Antibody substitutions at the surface of a staphylococcal SarA/Rot regulator

The target is a SarA/Rot family transcriptional regulator from Staphylococcus pseudintermedius, possibly a single domain of the protein. The site is largely helical, bringing together stretches near both ends of the chain and some neighboring loops. The binder is an antibody Fv, numbered sequentially along each chain. All structures and binding changes here are computed, not measured.

Target sequence: MYTEIKKKYSLTYEELFILTFILEHQQETYNVKDIIRSSKFKPYYITKAMQKLKDFGFLTKKRNEQDERTVIIEVSKEQYEKIASLFNEIETLL

Starting antibody: VH: EVQLVESGGGLVQPGGSLRLSCAASGFIFAYFSMSWVRQAPGKGPEWVANIHQGSSKTHYVDSVKGRFTISRDNAKNSLYLQMNSLRAEDTAVYYCARGFLFFALFRYWGQGTLVTVSS VL: DIQMTQSPSSLSASVGDRVTVTCRASEFIGNFSNWYQQKPGKAPKVLIYATSFLLSGVPSRFSGSGSGTDFTLTISSLQPEDFATYYCQQTYKRPLTFGQGTKLEIK

Co-folded model of the target and the binder:
């Protein structure tokens, strides 16, 4: 099951976790520190996964005007629809 | 604040029918698969049925196949369970739960509605 | 179907104790295991998903571990509000199945 998802969609366990977190919380913006803290993933794996998700078009990075070391991500309405559609397709493999 | 409110439970004789409803609010209902999970007195939870976001696929535990039908109305933010040919072993509290098939995380549950199947 | 077998069935402990509950899957489920807490008259509440990830708002005294077929829920320092029944759940394949529960009682 997970192996087929990885093969077909090129998404890792960490990336799927992040997308699930986003779809679950339904916010327009997220502080990556909060995702790292909630997930117990090592920061490196979350940062790597976030970059890949950005490159796939599921989210957008945004500069934090108050602290440049803090990464903020945005998820638009259109991006939420893309994430939801992906997970609807994944459910066909279960 | 996510809310799920079940209704339609009650006392019914074996062989009877009931239709359960779940009103959802506080989230975009159409983005999530939905499940019914039941819990018989003194027992652990049992997943009963799941329906995909667009109603394209449904899944049932074997013990209810052919008797129960899960459905949803995304325009009304509502989930339903039609229960036919009820048996004593179907007696349980029935919960509406927001399922997300990857990880199948039932983070949000309603208060439950009691179904009692008894002569 | 994948059976989830919890042990112990019940457990008595004191506030401040470290408590461990185990769950065994009848076949390999990878890390697709969740943990729920249920208090009398309430719906189950998710504590942990994907073996070890705490849901937001769950106290850090809760932790999960394991892989494959053997999974553990640990409470590092038991609090009065933790007396409840705990369930594991596998999400590896349908039908999704829960353990029979572990009732945690105050000593």
């Amino acid at each position: 099951m997970y192996t087929e998802i990885k093969k077909k969609y090129s998404l890792t366990y960490e990336e799927l976790f992040i997308l699930t977190f986003i779809l679950e919380h339904q916010q327009e913006t997220y502080n990556v520190k909060d995702i790292i803290r909630s997930s117990k993933f090592k920061p490196y794996y979350i940062t790597k996964a976030m970059q890949k998700l950005k490159d796939f078009g599921f989210l957008t990075k945004k500069r934090n005007e108050q602290d440049e070391r803090t990464v903020i991500i945005e998820v638009s309405k259109e991006q939420y629809e893309k994430i939801a559609s992906l997970f609807n397709e994944i459910e066909t493999l279960l | 604040e996510v809310q799920l409110v079940e209704s339609g439970g009650g006392l019914v004789q074996p062989g009877g029918s009931l239709r359960l409803s779940c009103a959802a609010s506080g989230f975009i209902f159409a983005y999530f698969s939905m499940s019914w999970v039941r819990q018989a007195p003194g027992k652990g939870p049992e997943w009963v049925a799941n329906i995909h976001q667009g109603s394209s696929k449904t899944h049932y535990v074997d013990s209810v196949k052919g008797r129960f039908t899960i459905s949803r109305d995304n325009a009304k933010n509502s989930l339903y369970l039609q229960m036919n040919s009820l048996r004593a072993e179907d007696t349980a509290v029935y919960y509406c739960a927001r399922g997300f098939l990857f990880f199948a995380l039932f983070r949000y549950w309603g208060q439950g509605t009691l179904v009692t199947v008894s002569s | 179907d994948i059976q989830m077998t919890q042990s112990p069935s019940s457990l008595s402990a004191s506030v401040g104790d470290r408590v461990t509950v185990t769950c065994r899957a009848s076949e390999f489920i990878g890390n697709f295991s969740n943990w729920y807490q249920q208090k009398p008259g309430k719906a189950p509440k998710v504590l942990i998903y994907a073996t070890s990830f705490l849901l937001s708002g769950v106290p850090s005294r809760f932790s999960g571990s394991g892989s494959g077929t053997d999974f553990t829920l640990t409470i590092s320092s038991l609090q009065p509000e933790d007396f409840a029944t705990y369930y594991c759940q596998q999400t590896y394949k349908r039908p999704l199945t829960f353990g029979q529960g572990t009732k945690l009682e105050i000593k």

At the outset, heavy-chain CDR-H3 lies against target Tyr13, Leu16, Thr20 and Leu23, while heavy-chain Arg98 and Arg107 form salt bridges with target Glu24. CDR-H1 and CDR-H2 reach along the target's C-terminal helix, and the light chain meets its N-terminal region and the Lys40 loop. Each candidate is compared with the parent sequence, meaning the best design so far.

For the heavy-chain H52N candidate, the predicted strength of binding stays about the same. In CDR-H2, histidine rests against target Glu91, whereas asparagine hydrogen-bonds to target Asn88. One modest interaction seems to replace another, and the parent sequence stays.

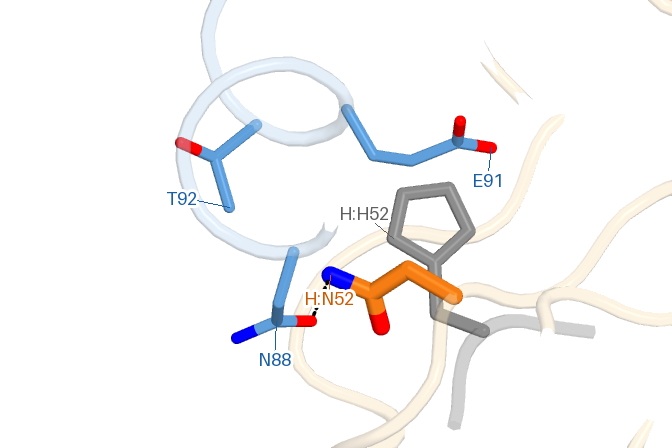
Heavy-chain H52N beside target Asn88, Glu91 and Thr92, with the old side chain gray, the new one orange and the target's residues blue. Here and below, any dashes link polar atoms that lie close in one sampled model; the description keeps to bonds found in a majority of the models.

Heavy-chain R107L appears to impair predicted binding. Leucine cannot replace the salt bridge this CDR-H3 arginine makes to target Glu24, which is a plausible cause. The model cannot place this candidate reliably, however, so its new contacts are unknown. We keep the arginine.

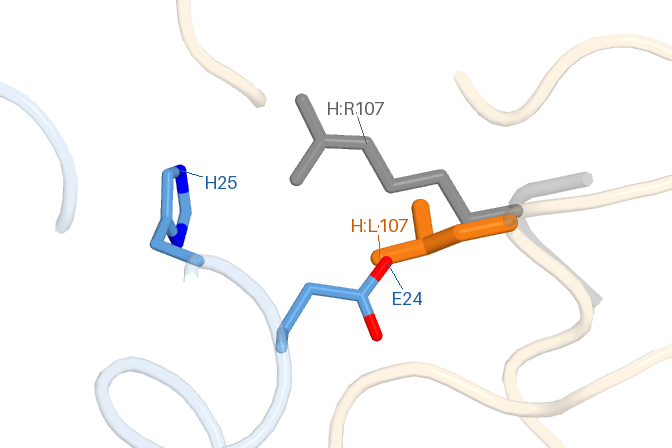
Heavy-chain R107L near target Glu24 and His25, with the variant laid onto the earlier design's pose.

The binder is next altered by heavy-chain Q53T with light-chain F53I, and its modelled grip is essentially unchanged. Threonine lies against target Asn88, as glutamine did. In CDR-L2, phenylalanine had nestled against target Tyr13, Lys40 and Phe41, while isoleucine only grazes Ser38 and Ser39. That loss costs surprisingly little, though the paired substitutions could mask each other. Neither is kept.

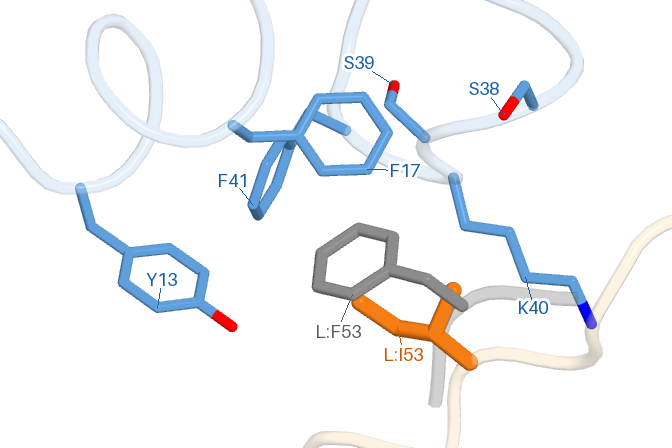
Light-chain F53I with target Tyr13, Phe17 and the stretch from Ser38 to Phe41.

After light-chain F53I alone, predicted affinity is on a par with the parent sequence. Isoleucine now retains contact with target Lys40 but gives up Tyr13 and Phe41. An aromatic ring therefore seems dispensable here, although removing it brings no advantage, and phenylalanine stays.

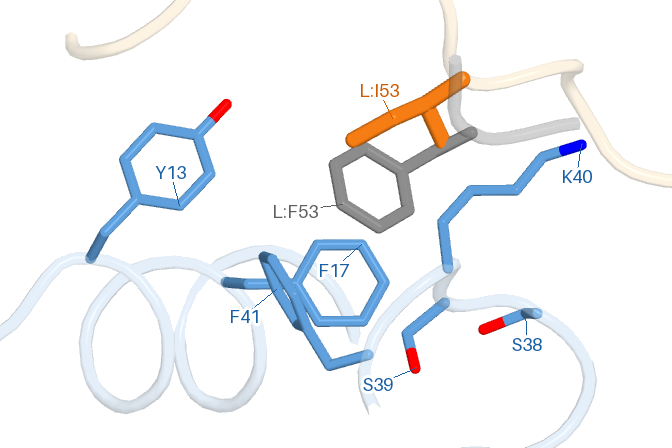
Light-chain F53I with target Tyr13, Phe17, Lys40 and Phe41.

For light-chain G30D/Y92S, the predicted strength of binding grows. In CDR-L1, glycine had no stable contact, and aspartate just reaches target Thr3. In CDR-L3, tyrosine brushed target Met1, and serine makes no lasting contact. Light-chain Tyr49 also leaves target Phe17. These contacts do not explain the gain, and neither substitution can be credited alone. Both enter the parent sequence.

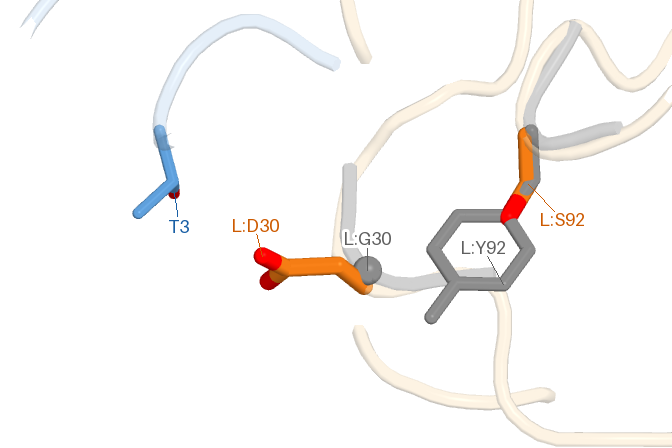
Light-chain Y92S and G30D near target Thr3, with the old binder laid onto the new pose.

Light-chain S52D appears to improve predicted binding. The CDR-L2 serine had no consistent partner, whereas aspartate makes a backbone hydrogen bond with target Lys40. A negative charge near that lysine is probably favorable too. Other contacts shift, with heavy-chain Phe102 moving from target Tyr13 to Ile90 and heavy-chain Arg107 settling against Glu24, so the benefit may not be wholly local. Asp52 is carried forward.

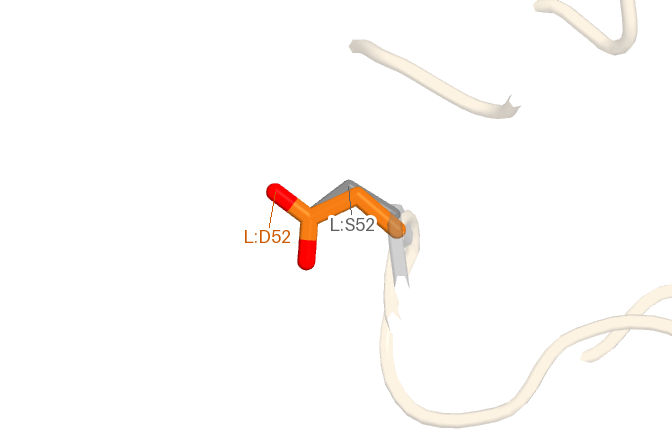
Light-chain S52D, with the old binder laid onto the new pose and no target residue close enough to be drawn.

With heavy-chain Q53A and light-chain S92V, the modelled grip stays much as it was. Alanine gives up most of glutamine's contact with target Asn88, while valine, like serine, only skims target Met1 and Leu94. Neither position seems to need its present side chain, but the parent sequence stands.

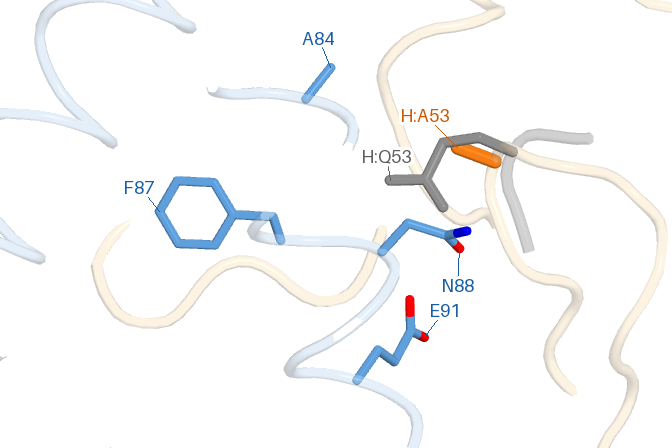
Heavy-chain Q53A with target Ala84, Phe87, Asn88 and Glu91.

After heavy-chain Q53L/F103Y, the model shows a large loss in affinity. Leucine still lies against target Asn88. In CDR-H3, however, phenylalanine had sat among target Leu16, Phe17 and Thr20, and tyrosine instead lies against Tyr13. Heavy-chain Arg107 also loses packing against target Glu24. A hydroxyl may be hard to accommodate in that mostly nonpolar patch, and the earlier tolerance at position 53 points toward F103Y, but the pair does not isolate it. Both are dropped.

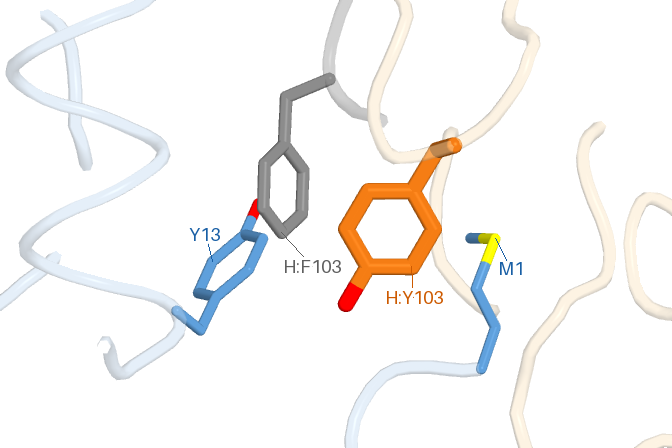
Heavy-chain F103Y with target Met1 and Tyr13, with the old binder laid onto the new pose.

For heavy-chain Y31S with light-chain S92R, the predicted strength of binding shrinks sharply. The CDR-H1 tyrosine spans target Leu23, Gln26, Tyr80, Glu81 and Ala84, while serine scarcely reaches Ala84. The new arginine only grazes target Met1. CDR-H2 also loses its hydrogen bonds to target Asn88 and Glu91 and its contact with Thr92. Removing the ring may unseat this side of the interface, though the arginine could contribute. Neither substitution is retained.

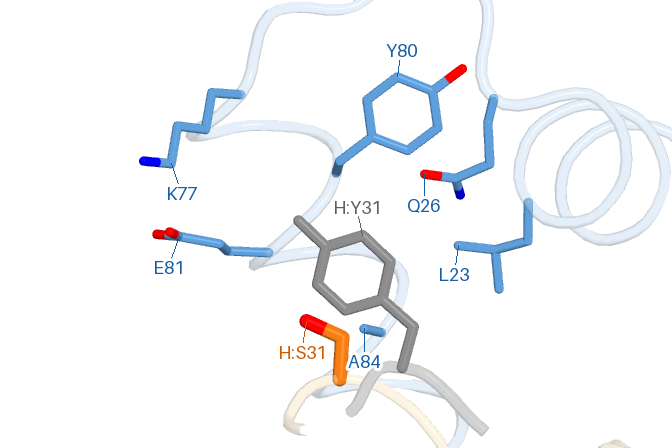
Heavy-chain Y31S with target Leu23, Gln26, Tyr80, Glu81 and Ala84.

Heavy-chain Y31Q/A104N appears to impair predicted binding severely. Glutamine hydrogen-bonds to target Gln26 but loses tyrosine's broad packing. In CDR-H3, alanine lightly touched target Thr20 and Glu24, while asparagine brushes Leu94 instead. The same CDR-H2 hydrogen bonds disappear, and heavy-chain Phe32 leaves target Leu23. A polar contact seems a poor exchange for the ring, although A104N may share the blame. The parent sequence is unchanged.

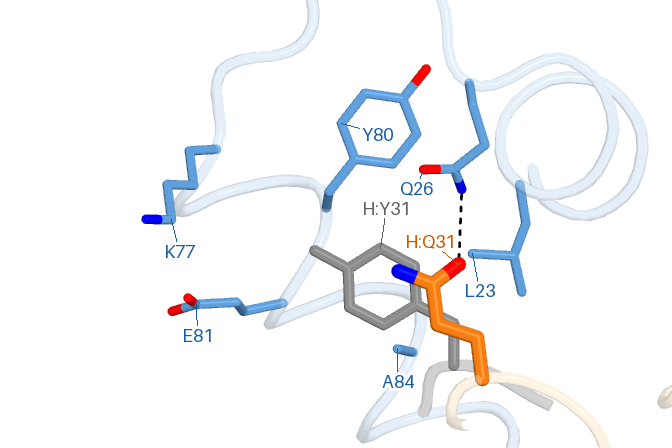
Heavy-chain Y31Q with target Leu23, Gln26, Tyr80, Glu81 and Ala84.

The binder is altered by heavy-chain F100M with light-chain S33V, and its modelled grip loosens greatly. The CDR-H3 phenylalanine only grazed target Phe87, whereas methionine lies against Thr20 and Glu24. Heavy-chain Phe102 moves from target Phe87 to Tyr13, suggesting a repositioned loop. Light-chain residue 33 has no stable target contact either way, but could act indirectly, so the cause remains uncertain. Both are discarded.

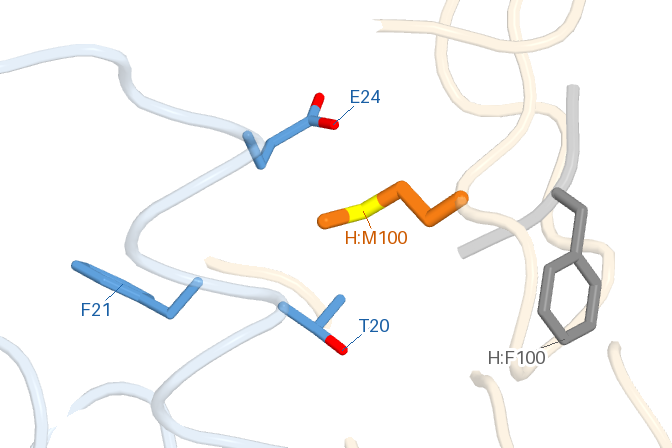
Heavy-chain F100M with target Thr20, Phe21 and Glu24, with the old binder laid onto the new pose.

After heavy-chain F100G, predicted affinity falls below that of the parent sequence. Glycine makes only glancing contact with target Phe87 and Glu91, but phenylalanine touched little either. The larger changes are elsewhere: heavy-chain Leu101 gains target Thr20 and Glu24, while heavy-chain Ile28, Phe102 and Arg107 lose packing against Gln26, Ile90 and Glu24, respectively. The ring may help organize CDR-H3 in a way that flexible glycine and methionine cannot. Phe100 stays.

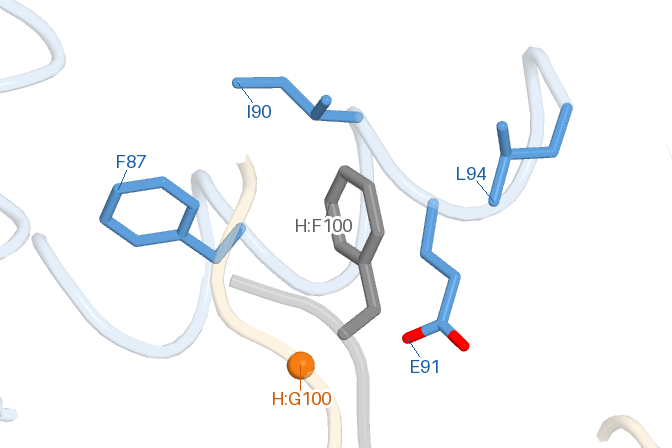
Heavy-chain F100G with target Phe87, Ile90, Glu91 and Leu94.

For heavy-chain H52N with light-chain R94F, the predicted strength of binding shrinks. In this parent sequence, histidine already hydrogen-bonds to target Asn88; asparagine preserves that bond and the contact with Glu91, but loses Thr92. In CDR-L3, phenylalanine keeps arginine's packing against target Leu94 but cannot donate its hydrogen bond to the Glu91 backbone. R94F is the likelier cause, though H52N was neutral only in an earlier background. Neither is adopted.

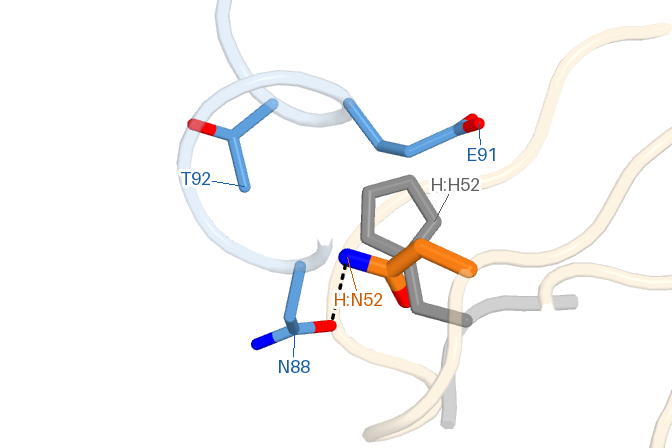
Heavy-chain H52N with target Asn88, Glu91 and Thr92.

Heavy-chain Y31W appears to weaken predicted binding greatly. Tryptophan retains target Gln26, Tyr80 and Ala84 but loses Leu23 and Glu81, and heavy-chain Ile28 parts from Gln26. This single substitution shows that aromatic character alone is insufficient. Together with the serine and glutamine candidates, it suggests a need for tyrosine's particular size and shape, which we retain.

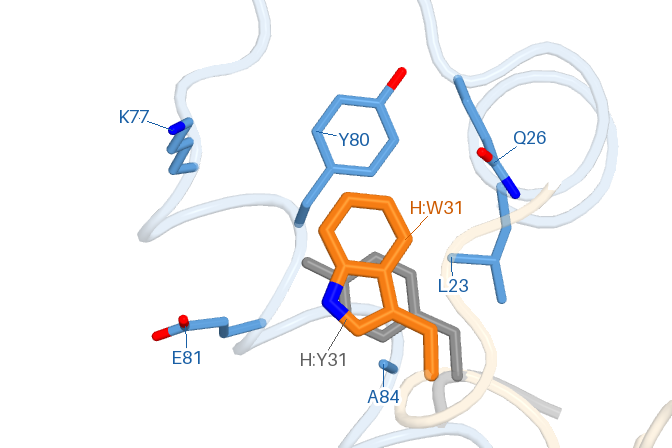
Heavy-chain Y31W with target Leu23, Gln26, Tyr80, Glu81 and Ala84.

The binder is altered by heavy-chain L101P, and its modelled grip tightens. Leucine lay against target Phe87, and proline contacts both Phe87 and Leu23. Its compact ring suits these hydrophobic neighbors and may also hold CDR-H3 in a favorable shape. The gain comes even though heavy-chain Phe102 loses target Ile5, Phe87 and Ile90. Proline joins the parent sequence.

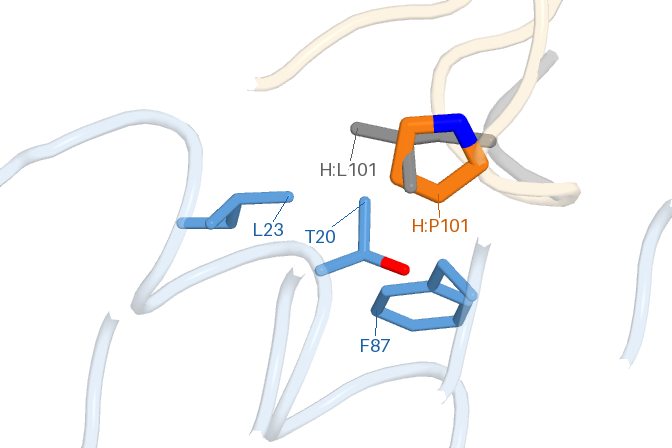
Heavy-chain L101P with target Thr20, Leu23 and Phe87.

The best design overall thus carries heavy-chain L101P and light-chain G30D/S52D/Y92S. It is predicted to bind far better than the starting antibody, with a confidently modelled interface.

Final antibody: VH: EVQLVESGGGLVQPGGSLRLSCAASGFIFAYFSMSWVRQAPGKGPEWVANIHQGSSKTHYVDSVKGRFTISRDNAKNSLYLQMNSLRAEDTAVYYCARGFPFFALFRYWGQGTLVTVSS VL: DIQMTQSPSSLSASVGDRVTVTCRASEFIDNFSNWYQQKPGKAPKVLIYATDFLLSGVPSRFSGSGSGTDFTLTISSLQPEDFATYYCQQTSKRPLTFGQGTKLEIK

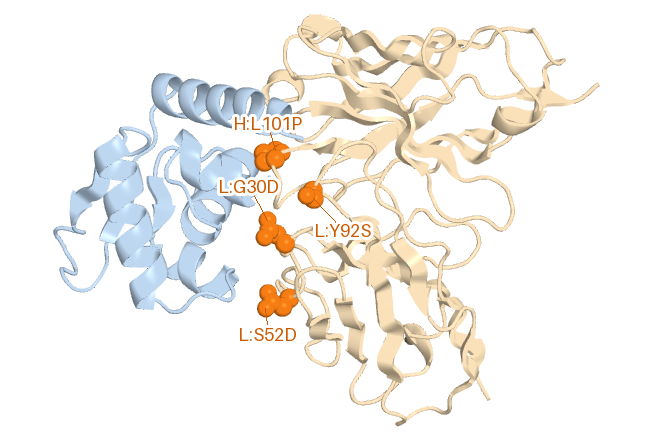
The whole final complex, with the target pale blue, the binder pale orange and side chains that differ from the start shown as orange spheres.

For this target, the predictions favor a hydrophobic CDR-H3 with tyrosine beside it. On the heavy chain, that means Phe100 against target Phe87, Ile90 and Leu94, Pro101 between Leu23 and Phe87, Phe103 over Leu16, Phe17 and Thr20, and Tyr31 across Leu23, Gln26, Tyr80 and Ala84. Around this core they favor complementary polar groups: heavy-chain Arg98 and Arg107 at target Glu24, CDR-H2 hydrogen bonds to Asn88 and Glu91, light-chain Arg94 at the Glu91 backbone, and light-chain Asp52, which ends up in a salt bridge with Lys40. Light-chain Asp30 and Ser92 are favored as a pair, while position 53 of either chain allows some variation.

The predictions argue against tryptophan at heavy-chain 31, glycine at 100 and leucine at 107. With less certainty, because they come from paired substitutions, they also disfavor smaller polar residues at heavy-chain 31, methionine at 100, tyrosine at 103 and phenylalanine at light-chain 94.